The target is chloroplast translation initiation factor IF-1 from a flowering plant: MKEQKWIHEGLITESLPNGMFRVRLDNENMILGYVSGRIRRSFIRILPGDRVKIEVSRYDSTKGRIIYRIRNKDSNN

The starting binder is a nanobody: EVQLVESGGGTVQPGGSLRLSCEVSGTDVIEAAVGWDRQAPGKQRELVATIFRDGDIFYADSVKGRFAISRDKDKNTVYLEMNNLKPEDTAVYYCDVLYPDRGSGRWKFSWGQGTQVTVSS

This is the structural model for those sequences.
Amino acid sequence: MKEQKWIHEGLITESLPNGMFRVRLDNENMILGYVSGRIRRSFIRILPGDRVKIEVSRYDSTKGRIIYRIRNKDSNN
Amino acid sequence: EVQLVESGGGTVQPGGSLRLSCEVSGTDVIEAAVGWDRQAPGKQRELVATIFRDGDIFYADSVKGRFAISRDKDKNTVYLEMNNLKPEDTAVYYCDVLYPDRGSGRWKFSWGQGTQVTVSS
Repeated sequence: MKEQKWIHEGLITESLPNGMFRVRLDNENMILGYVSGRIRRSFIRILPGDRVKIEVSRYDSTKGRIIYRIRNKDSNN
Repeated sequence: EVQLVESGGGTVQPGGSLRLSCEVSGTDVIEAAVGWDRQAPGKQRELVATIFRDGDIFYADSVKGRFAISRDKDKNTVYLEMNNLKPEDTAVYYCDVLYPDRGSGRWKFSWGQGTQVTVSS
């Protein structure tokens, strides 16, 4: 489906306060990630070393919205 | 090659103000995401403020309403105005940039060497 081209997987390299993170995408680009309101409301804690799915902005490739924390380092889960 | 030079740090009393500057060379500040981090001794580094490439601005909750980030494309400089400073704001402040590297085509972070801000009575 068409929207998947904006969804990337990446590794949290640094946790920053207030829901911001430095993320290395699997394509080696660095990006600033912020947690979605859905993740904030779910109280999911994201830590360095976690893998995430990020929706990268179509208008600004330096930022993305973290939409999902991938459990157990499995990139396809 | 990208270089970042911070200035404007110093010692102030609680309630005081400081303005930090970061001169950027090697990339345009309007083509990058630019921001400020800080780290106090024994503490985790934290992102203080960021201007994304599209102009959106993010502030840490601890500084909202007191700090203001801006950029000047003519001087290729990033600023952080810090008002109503508190002892908890004491830290080394680092300018950061997320920019498109010409050689690799990848987006990379770079940081400056930092400028000390001390808030003490």

The site spans target strands bearing hydrophobic Leu16, Met20, Met30, Ile31 and Leu32, along with positive Arg22 and Lys63. Loops add polar residues, notably Asn18 and the run of Asp60, Ser61 and Thr62. Every structure and binding outcome here comes from computational prediction, with nothing measured.

Each variant mutates the working design, the best binder so far, beginning with the starting sequence. Numbering runs sequentially along each chain, not by an antibody scheme.

## Positions 56 and 109

The binder's Asp56 forms a salt bridge with target Lys63, and its Phe109 rests on target Arg22, Met30 and Leu32. Would leucine in place of Asp56 and serine in place of Phe109 make the binder better?

Probably not; it looks worse, with no reliable pose predicted. Losing either the charge pair or the aromatic cover could be responsible.

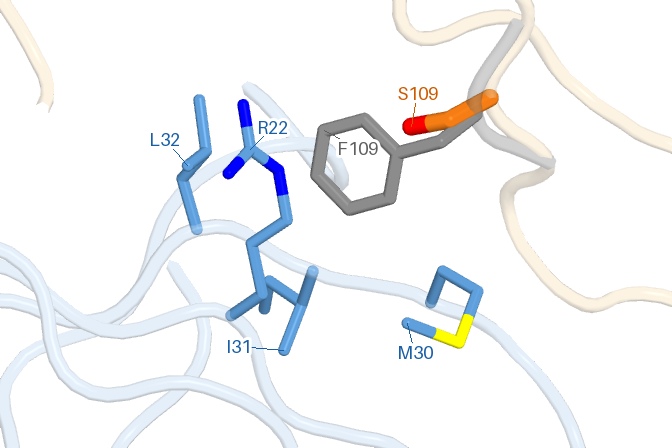
Serine (orange) in place of Phe109 (gray), overlaid on the earlier pose, with target Arg22, Met30, Ile31 and Leu32 (blue). Dashes in these pictures mark polar contacts in a single prediction; the text goes by what most predictions agree on, which may be fewer bonds.

## Position 107

In CDR3, Trp107 lies against target Asn29, Ser61 and Thr62, while its backbone hydrogen-bonds to Asn29 and Met30. Does glutamate in place of Trp107 tighten or loosen the modelled complex?

It loosens it, leaving the binder's placement uncertain. A negative side chain may be unwelcome near the target's Glu28 and Asp60.

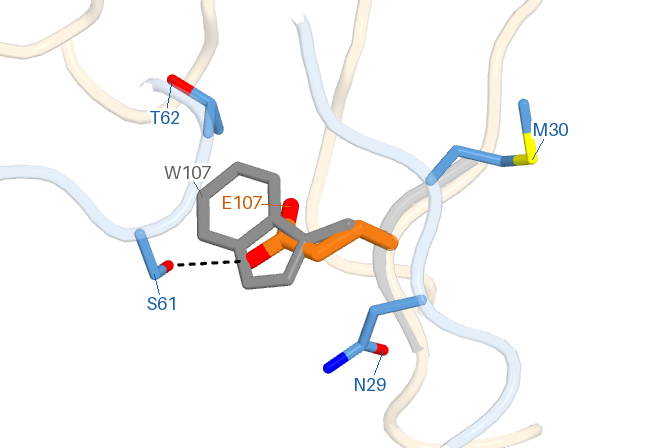
Glutamate in place of Trp107, beside target Asn29, Met30, Ser61 and Thr62.

## Positions 50 and 52

In CDR2, Thr50 grazes target Leu32, and Phe52 contacts target Met20, Leu32 and Lys63. Would asparagine in place of Thr50 and glycine in place of Phe52 be worth keeping?

No, predicted binding declines, and no clear pose emerges. Glycine probably leaves a hole where the ring sits, though asparagine may contribute too.

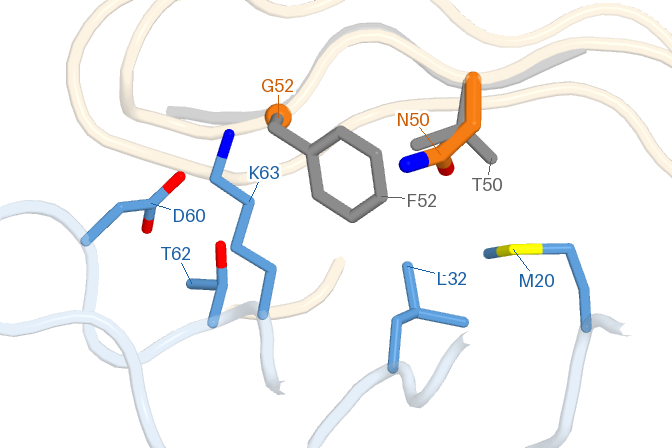
Glycine at 52 and asparagine at 50, overlaid on the earlier pose near target Met20, Leu32 and Lys63.

## Positions 98 and 107

CDR3's Leu98 nestles against target Met30, Ile31 and Thr62, and Trp107 also touches that threonine. Is binding impaired by methionine in place of Leu98 and glutamine in place of Trp107?

Yes, the prediction is weaker binding, without a dependable pose. Both replacements are flexible and may fill their spaces less snugly.

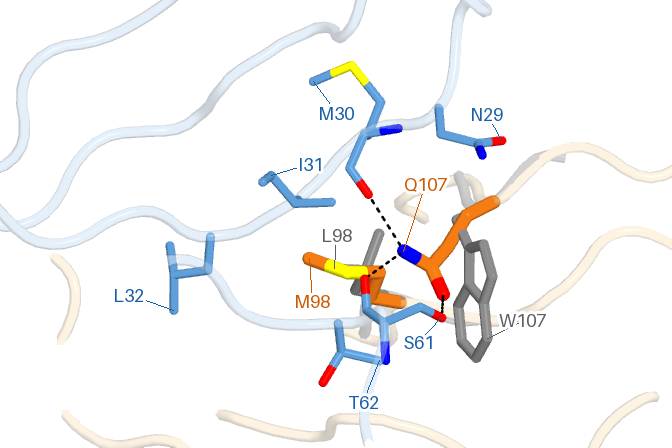
Glutamine at 107 and methionine at 98, with target Asn29, Met30, Ile31 and Thr62.

## Positions 53 and 98

CDR2's Arg53 only brushes target Asp60, Ser61 and Thr62, while Leu98 meets target Met30 and Ile31. Could glycine in place of Arg53 and valine in place of Leu98 boost affinity?

No, expected affinity falls, and the arrangement is unresolved. Valine may be too short, or glycine may make CDR2 too mobile.

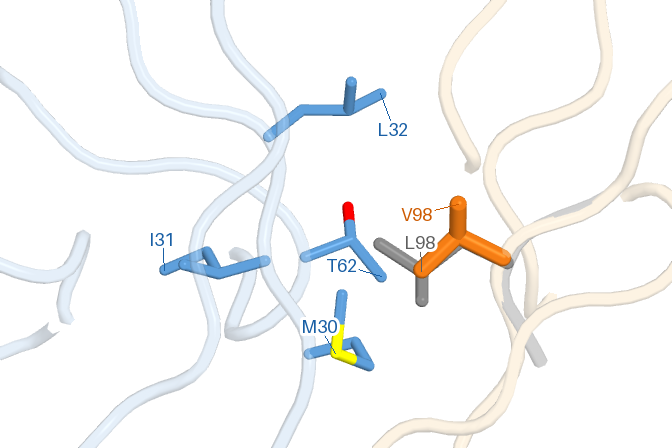
Valine in place of Leu98, overlaid on the earlier pose near target Met30, Ile31 and Thr62.

## Positions 50 and 58

CDR2's Phe58 covers target Asn18 and Met20, while Thr50 hardly reaches target Leu32. Would leucine in place of Thr50 and proline in place of Phe58 improve the binder?

Probably not; it looks worse and finds no convincing pose. Proline removes both a ring and a backbone hydrogen-bond donor, a plausible cost that we cannot separate from leucine's effect.

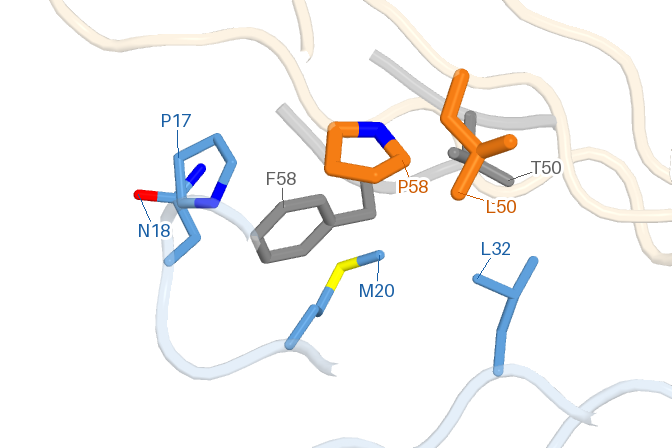
Proline at 58 and leucine at 50, with target Asn18, Met20 and Leu32.

## Positions 98 and 105

Leu98 sits on target Met30 and Ile31, and Gly105, also in CDR3, skims target Asn29. Do arginine in place of Leu98 and arginine in place of Gly105 tighten or loosen the computed complex?

They loosen it, leaving no trustworthy contacts to inspect. Burying a charge against hydrophobic side chains is one likely penalty.

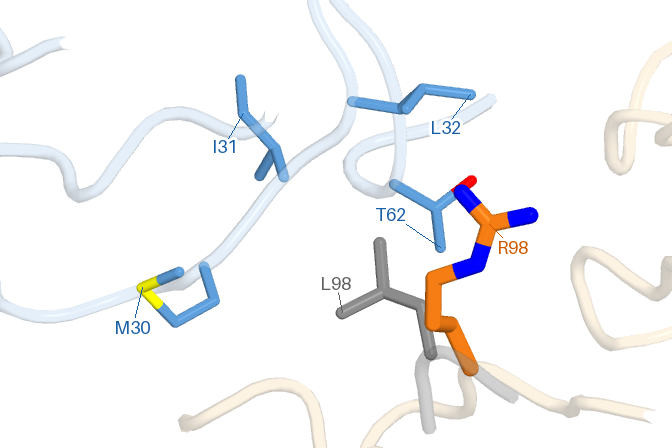
Arginine in place of Leu98, with target Met30, Ile31, Leu32 and Thr62.

## Positions 54 and 106

The binder's Asp54 pairs with target Lys63 and makes a backbone hydrogen bond to target Asp60, despite their like charges. Its Arg106 touches target Glu28. Would tyrosine in place of Asp54 and leucine in place of Arg106 be worth adopting?

No, modelled binding declines and the pose is uncertain. Tyrosine's bulk, or leucine beside an acid, may outweigh any relief from repulsion.

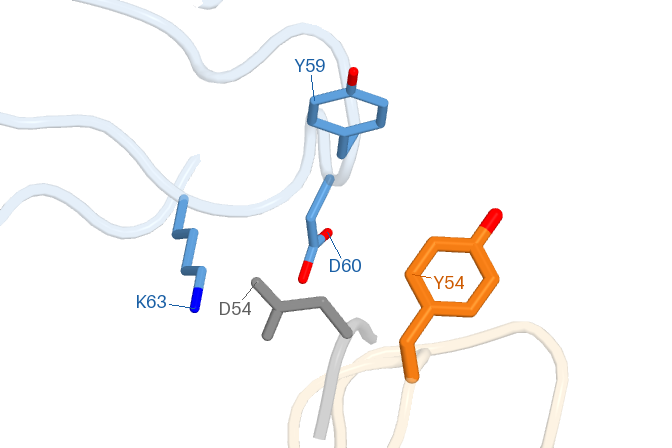
Tyrosine in place of Asp54, with target Tyr59, Asp60 and Lys63.

## Positions 52 and 105

Phe52 leans on target Met20, Leu32 and Lys63, while Gly105 scarcely meets target Asn29. Is binding impaired by methionine in place of Phe52 and isoleucine in place of Gly105?

Yes, it is predicted to suffer, with no settled pose. Methionine may be a poor substitute for a flat ring, or isoleucine may strain CDR3.

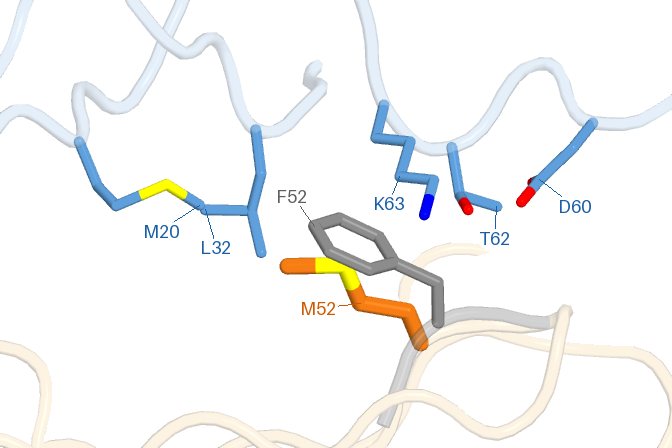
Methionine in place of Phe52, with target Met20, Leu32 and Lys63.

## Position 52

Consider Phe52 alone, against the same target Met20, Leu32 and Lys63. Could tryptophan in place of Phe52 boost affinity?

Yes, predicted binding improves greatly, and this variant becomes the working design. Trp52 keeps those contacts, extends to target Tyr34 and Thr62, and hydrogen-bonds to the target backbone at Leu32 and Thr62. The larger ring, with its NH donor, seems to suit a hydrophobic patch edged by exposed backbone.

Other binder residues engage as well: Thr50 settles against target Leu32, Arg53's backbone bonds to target Thr62, and Asp61 hydrogen-bonds to target Asn18.

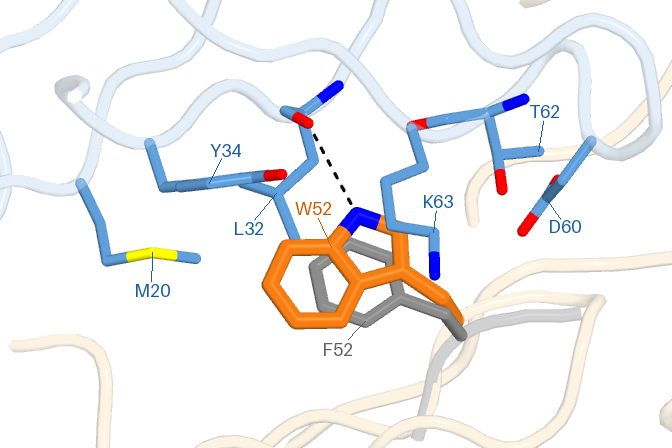
Tryptophan in place of Phe52, with target Met20, Leu32, Tyr34, Thr62 and Lys63.

## Positions 106 and 109

Arg106 now touches target Glu28 and bonds to the backbone of target Asn27. Phe109 covers target Arg22, Met30, Ile31 and Leu32. Would histidine in place of Arg106 and tryptophan in place of Phe109 make the binder better?

Probably, yes; the prediction improves, and both join the working design. Trp109 covers the same four residues, while His106 keeps Glu28 but loses the Asn27 bond. The salt bridge from binder Asp96 to target Arg22 also disappears. A broader ring may pack better, but the contacts do not explain the gain.

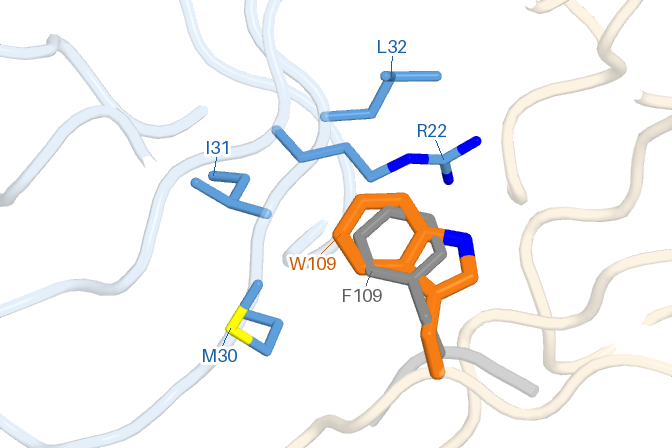
Tryptophan in place of Phe109, with target Arg22, Met30, Ile31 and Leu32.

## Positions 59 and 98

The binder's Tyr59 lightly touches target Asn18, and Leu98 still contacts target Met30, Ile31 and Thr62. Do lysine in place of Tyr59 and phenylalanine in place of Leu98 tighten or loosen the modelled complex?

They loosen it severely, and no credible pose remains. Phenylalanine may be too bulky for leucine's space, although lysine could share the blame.

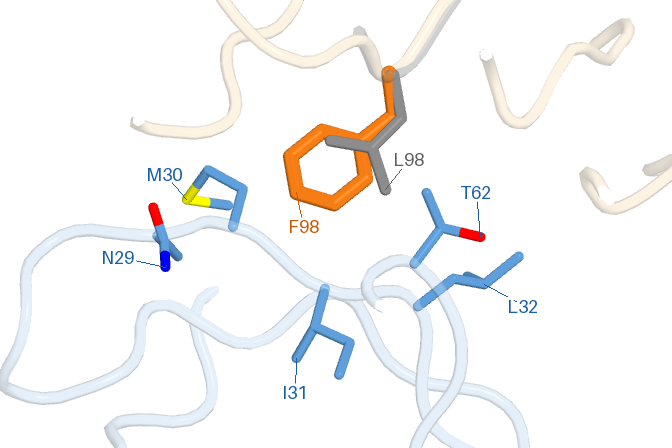
Phenylalanine in place of Leu98, overlaid on the earlier pose near target Met30, Ile31 and Thr62.

## Positions 52 and 100

Trp52 fills its patch and bonds to target Leu32 and Thr62, whereas CDR3's Pro100 has no lasting target contact. Would phenylalanine in place of Trp52 and lysine in place of Pro100 be worth keeping?

No, predicted binding declines sharply. Phe52 touches only target Leu32 and Lys63, without either hydrogen bond. Binder Arg53 trades its bond to target Thr62 for contact with Asp60, and binder Asp61 leaves target Asn18. Lys100 finds no steady partner, so losing tryptophan is the likelier cause, though removing proline could alter the loop.

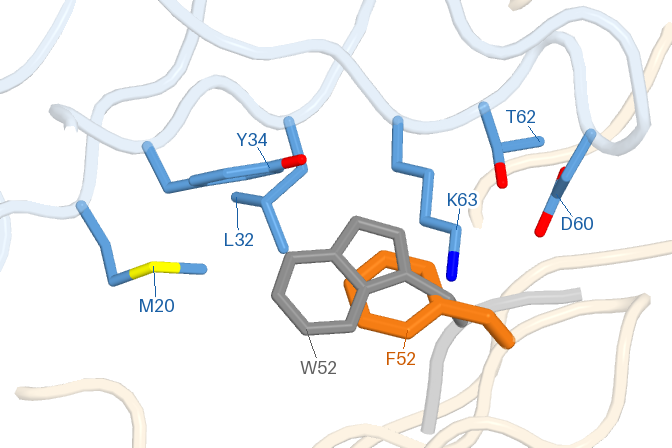
Phenylalanine in place of Trp52, with target Met20, Leu32, Tyr34, Thr62 and Lys63.

## Positions 52 and 58

Trp52 and Phe58 both contact target Met20, reaching also to its Leu32 and Asn18 respectively. Is binding impaired by aspartate in place of Trp52 and methionine in place of Phe58?

Yes, computed binding is heavily impaired, with no secure placement. Removing two rings and putting a charge on a hydrophobic patch probably undermines the packing.

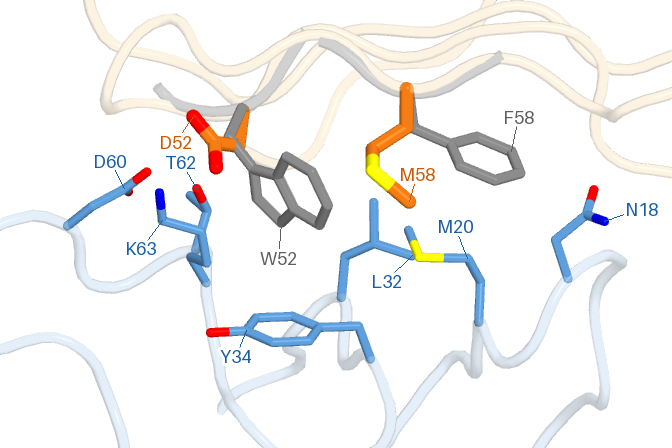
Aspartate at 52 and methionine at 58, overlaid on the earlier pose near target Asn18, Met20 and Leu32.

## Positions 54 and 107

Asp54 still pairs with target Lys63 while sitting close to negative Asp60. Trp107 lies along target Asn29, Ser61 and Thr62. Could glutamate in place of Asp54 and arginine in place of Trp107 boost affinity?

Yes, expected affinity rises, and both enter the working design. Glu54 keeps the backbone bond to Asp60 and escapes the close repulsion, but gives up the Lys63 bridge. Arg107 preserves tryptophan's contacts and adds hydrogen bonds to target Ser61 and the backbone of Met30 and Ser61.

Binder Arg53 gains a salt bridge to target Asp60 and a bond to Ser61, while binder Leu47 reaches target Leu32. A better polar match to the loop seems likely, though neither mutation can be credited alone.

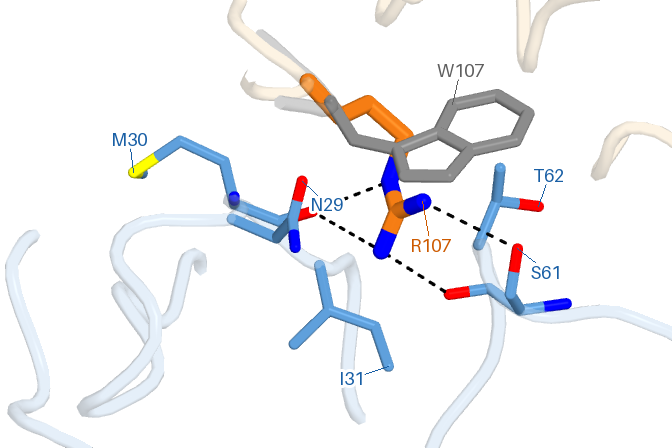
Arginine in place of Trp107, with target Asn29, Met30, Ser61 and Thr62.

## Positions 53 and 58

Arg53 now bonds to target Asp60, Ser61 and Thr62, and Phe58 rests on target Asn18 and Met20. Would tyrosine in place of Arg53 and valine in place of Phe58 make the binder better?

Probably not; it looks far worse, with no reliable pose. Tyrosine cannot form the salt bridge, and valine probably covers less of Met20.

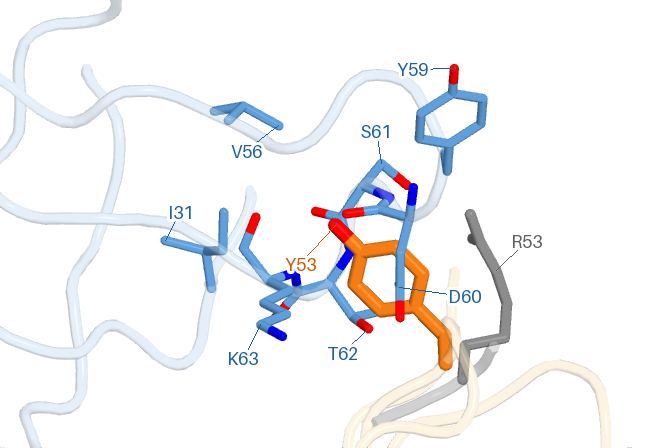
Tyrosine in place of Arg53, overlaid on the earlier pose near target Asp60, Ser61 and Thr62.

## Positions 53 and 98 again

Arg53 holds target Asp60 and Ser61, while Leu98 meets target Met30, Ile31 and Thr62. Do lysine in place of Arg53 and threonine in place of Leu98 tighten or loosen the modelled complex?

They loosen it greatly, leaving its geometry uncertain. Lysine keeps the charge but may miss arginine's spread of hydrogen bonds, and threonine offers less hydrophobic surface than leucine.

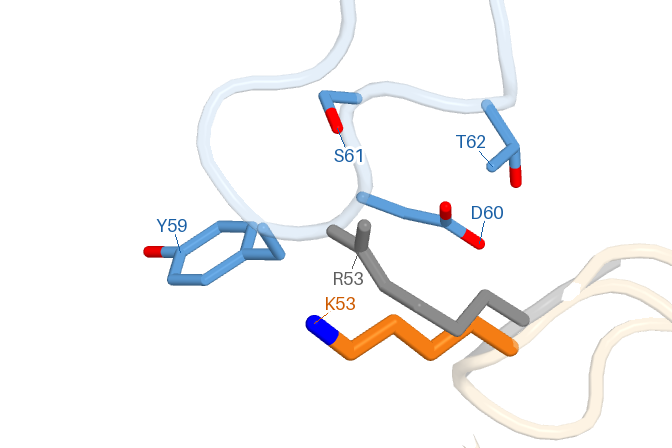
Lysine in place of Arg53, overlaid on the earlier pose near target Asp60, Ser61 and Thr62.

## What the target wants

The best design overall is: EVQLVESGGGTVQPGGSLRLSCEVSGTDVIEAAVGWDRQAPGKQRELVATIWREGDIFYADSVKGRFAISRDKDKNTVYLEMNNLKPEDTAVYYCDVLYPDRGSGHRKWSWGQGTQVTVSS

It carries Trp52, Glu54, His106, Arg107 and Trp109, and is predicted to bind far better than the start, through a confidently modelled interface.

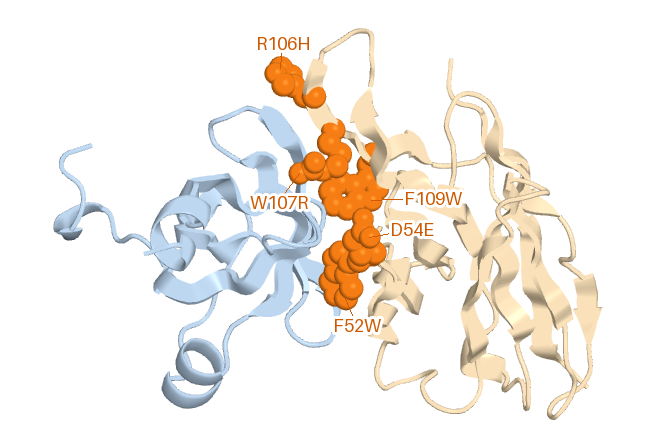
The final complex, with the target pale blue, the binder pale orange and side chains that differ from the start as orange spheres.

The predictions most clearly favor tryptophan at binder position 52, where it covers target Met20 and Leu32 and bonds to nearby backbone. Around it they favor hydrophobic cover for the strands, from Phe58, Leu98 and Trp109. Every variant replacing Phe58 or Leu98 fares worse, though always alongside a second mutation.

For the target's loop from Asp60 to Thr62, they favor arginine at binder positions 53 and 107, accompanied by glutamate at 54. Binder Asp37 and Asp56 supply acidic partners for target Arg22 and Lys63. Glu54 and Arg107 are supported only as a pair, as are His106 and Trp109.

The predictions argue against an acid at 107 and, less directly, against shrinking the rings at 52, 58 and 109, changing leucine's shape or polarity at 98, or giving up arginine at 53.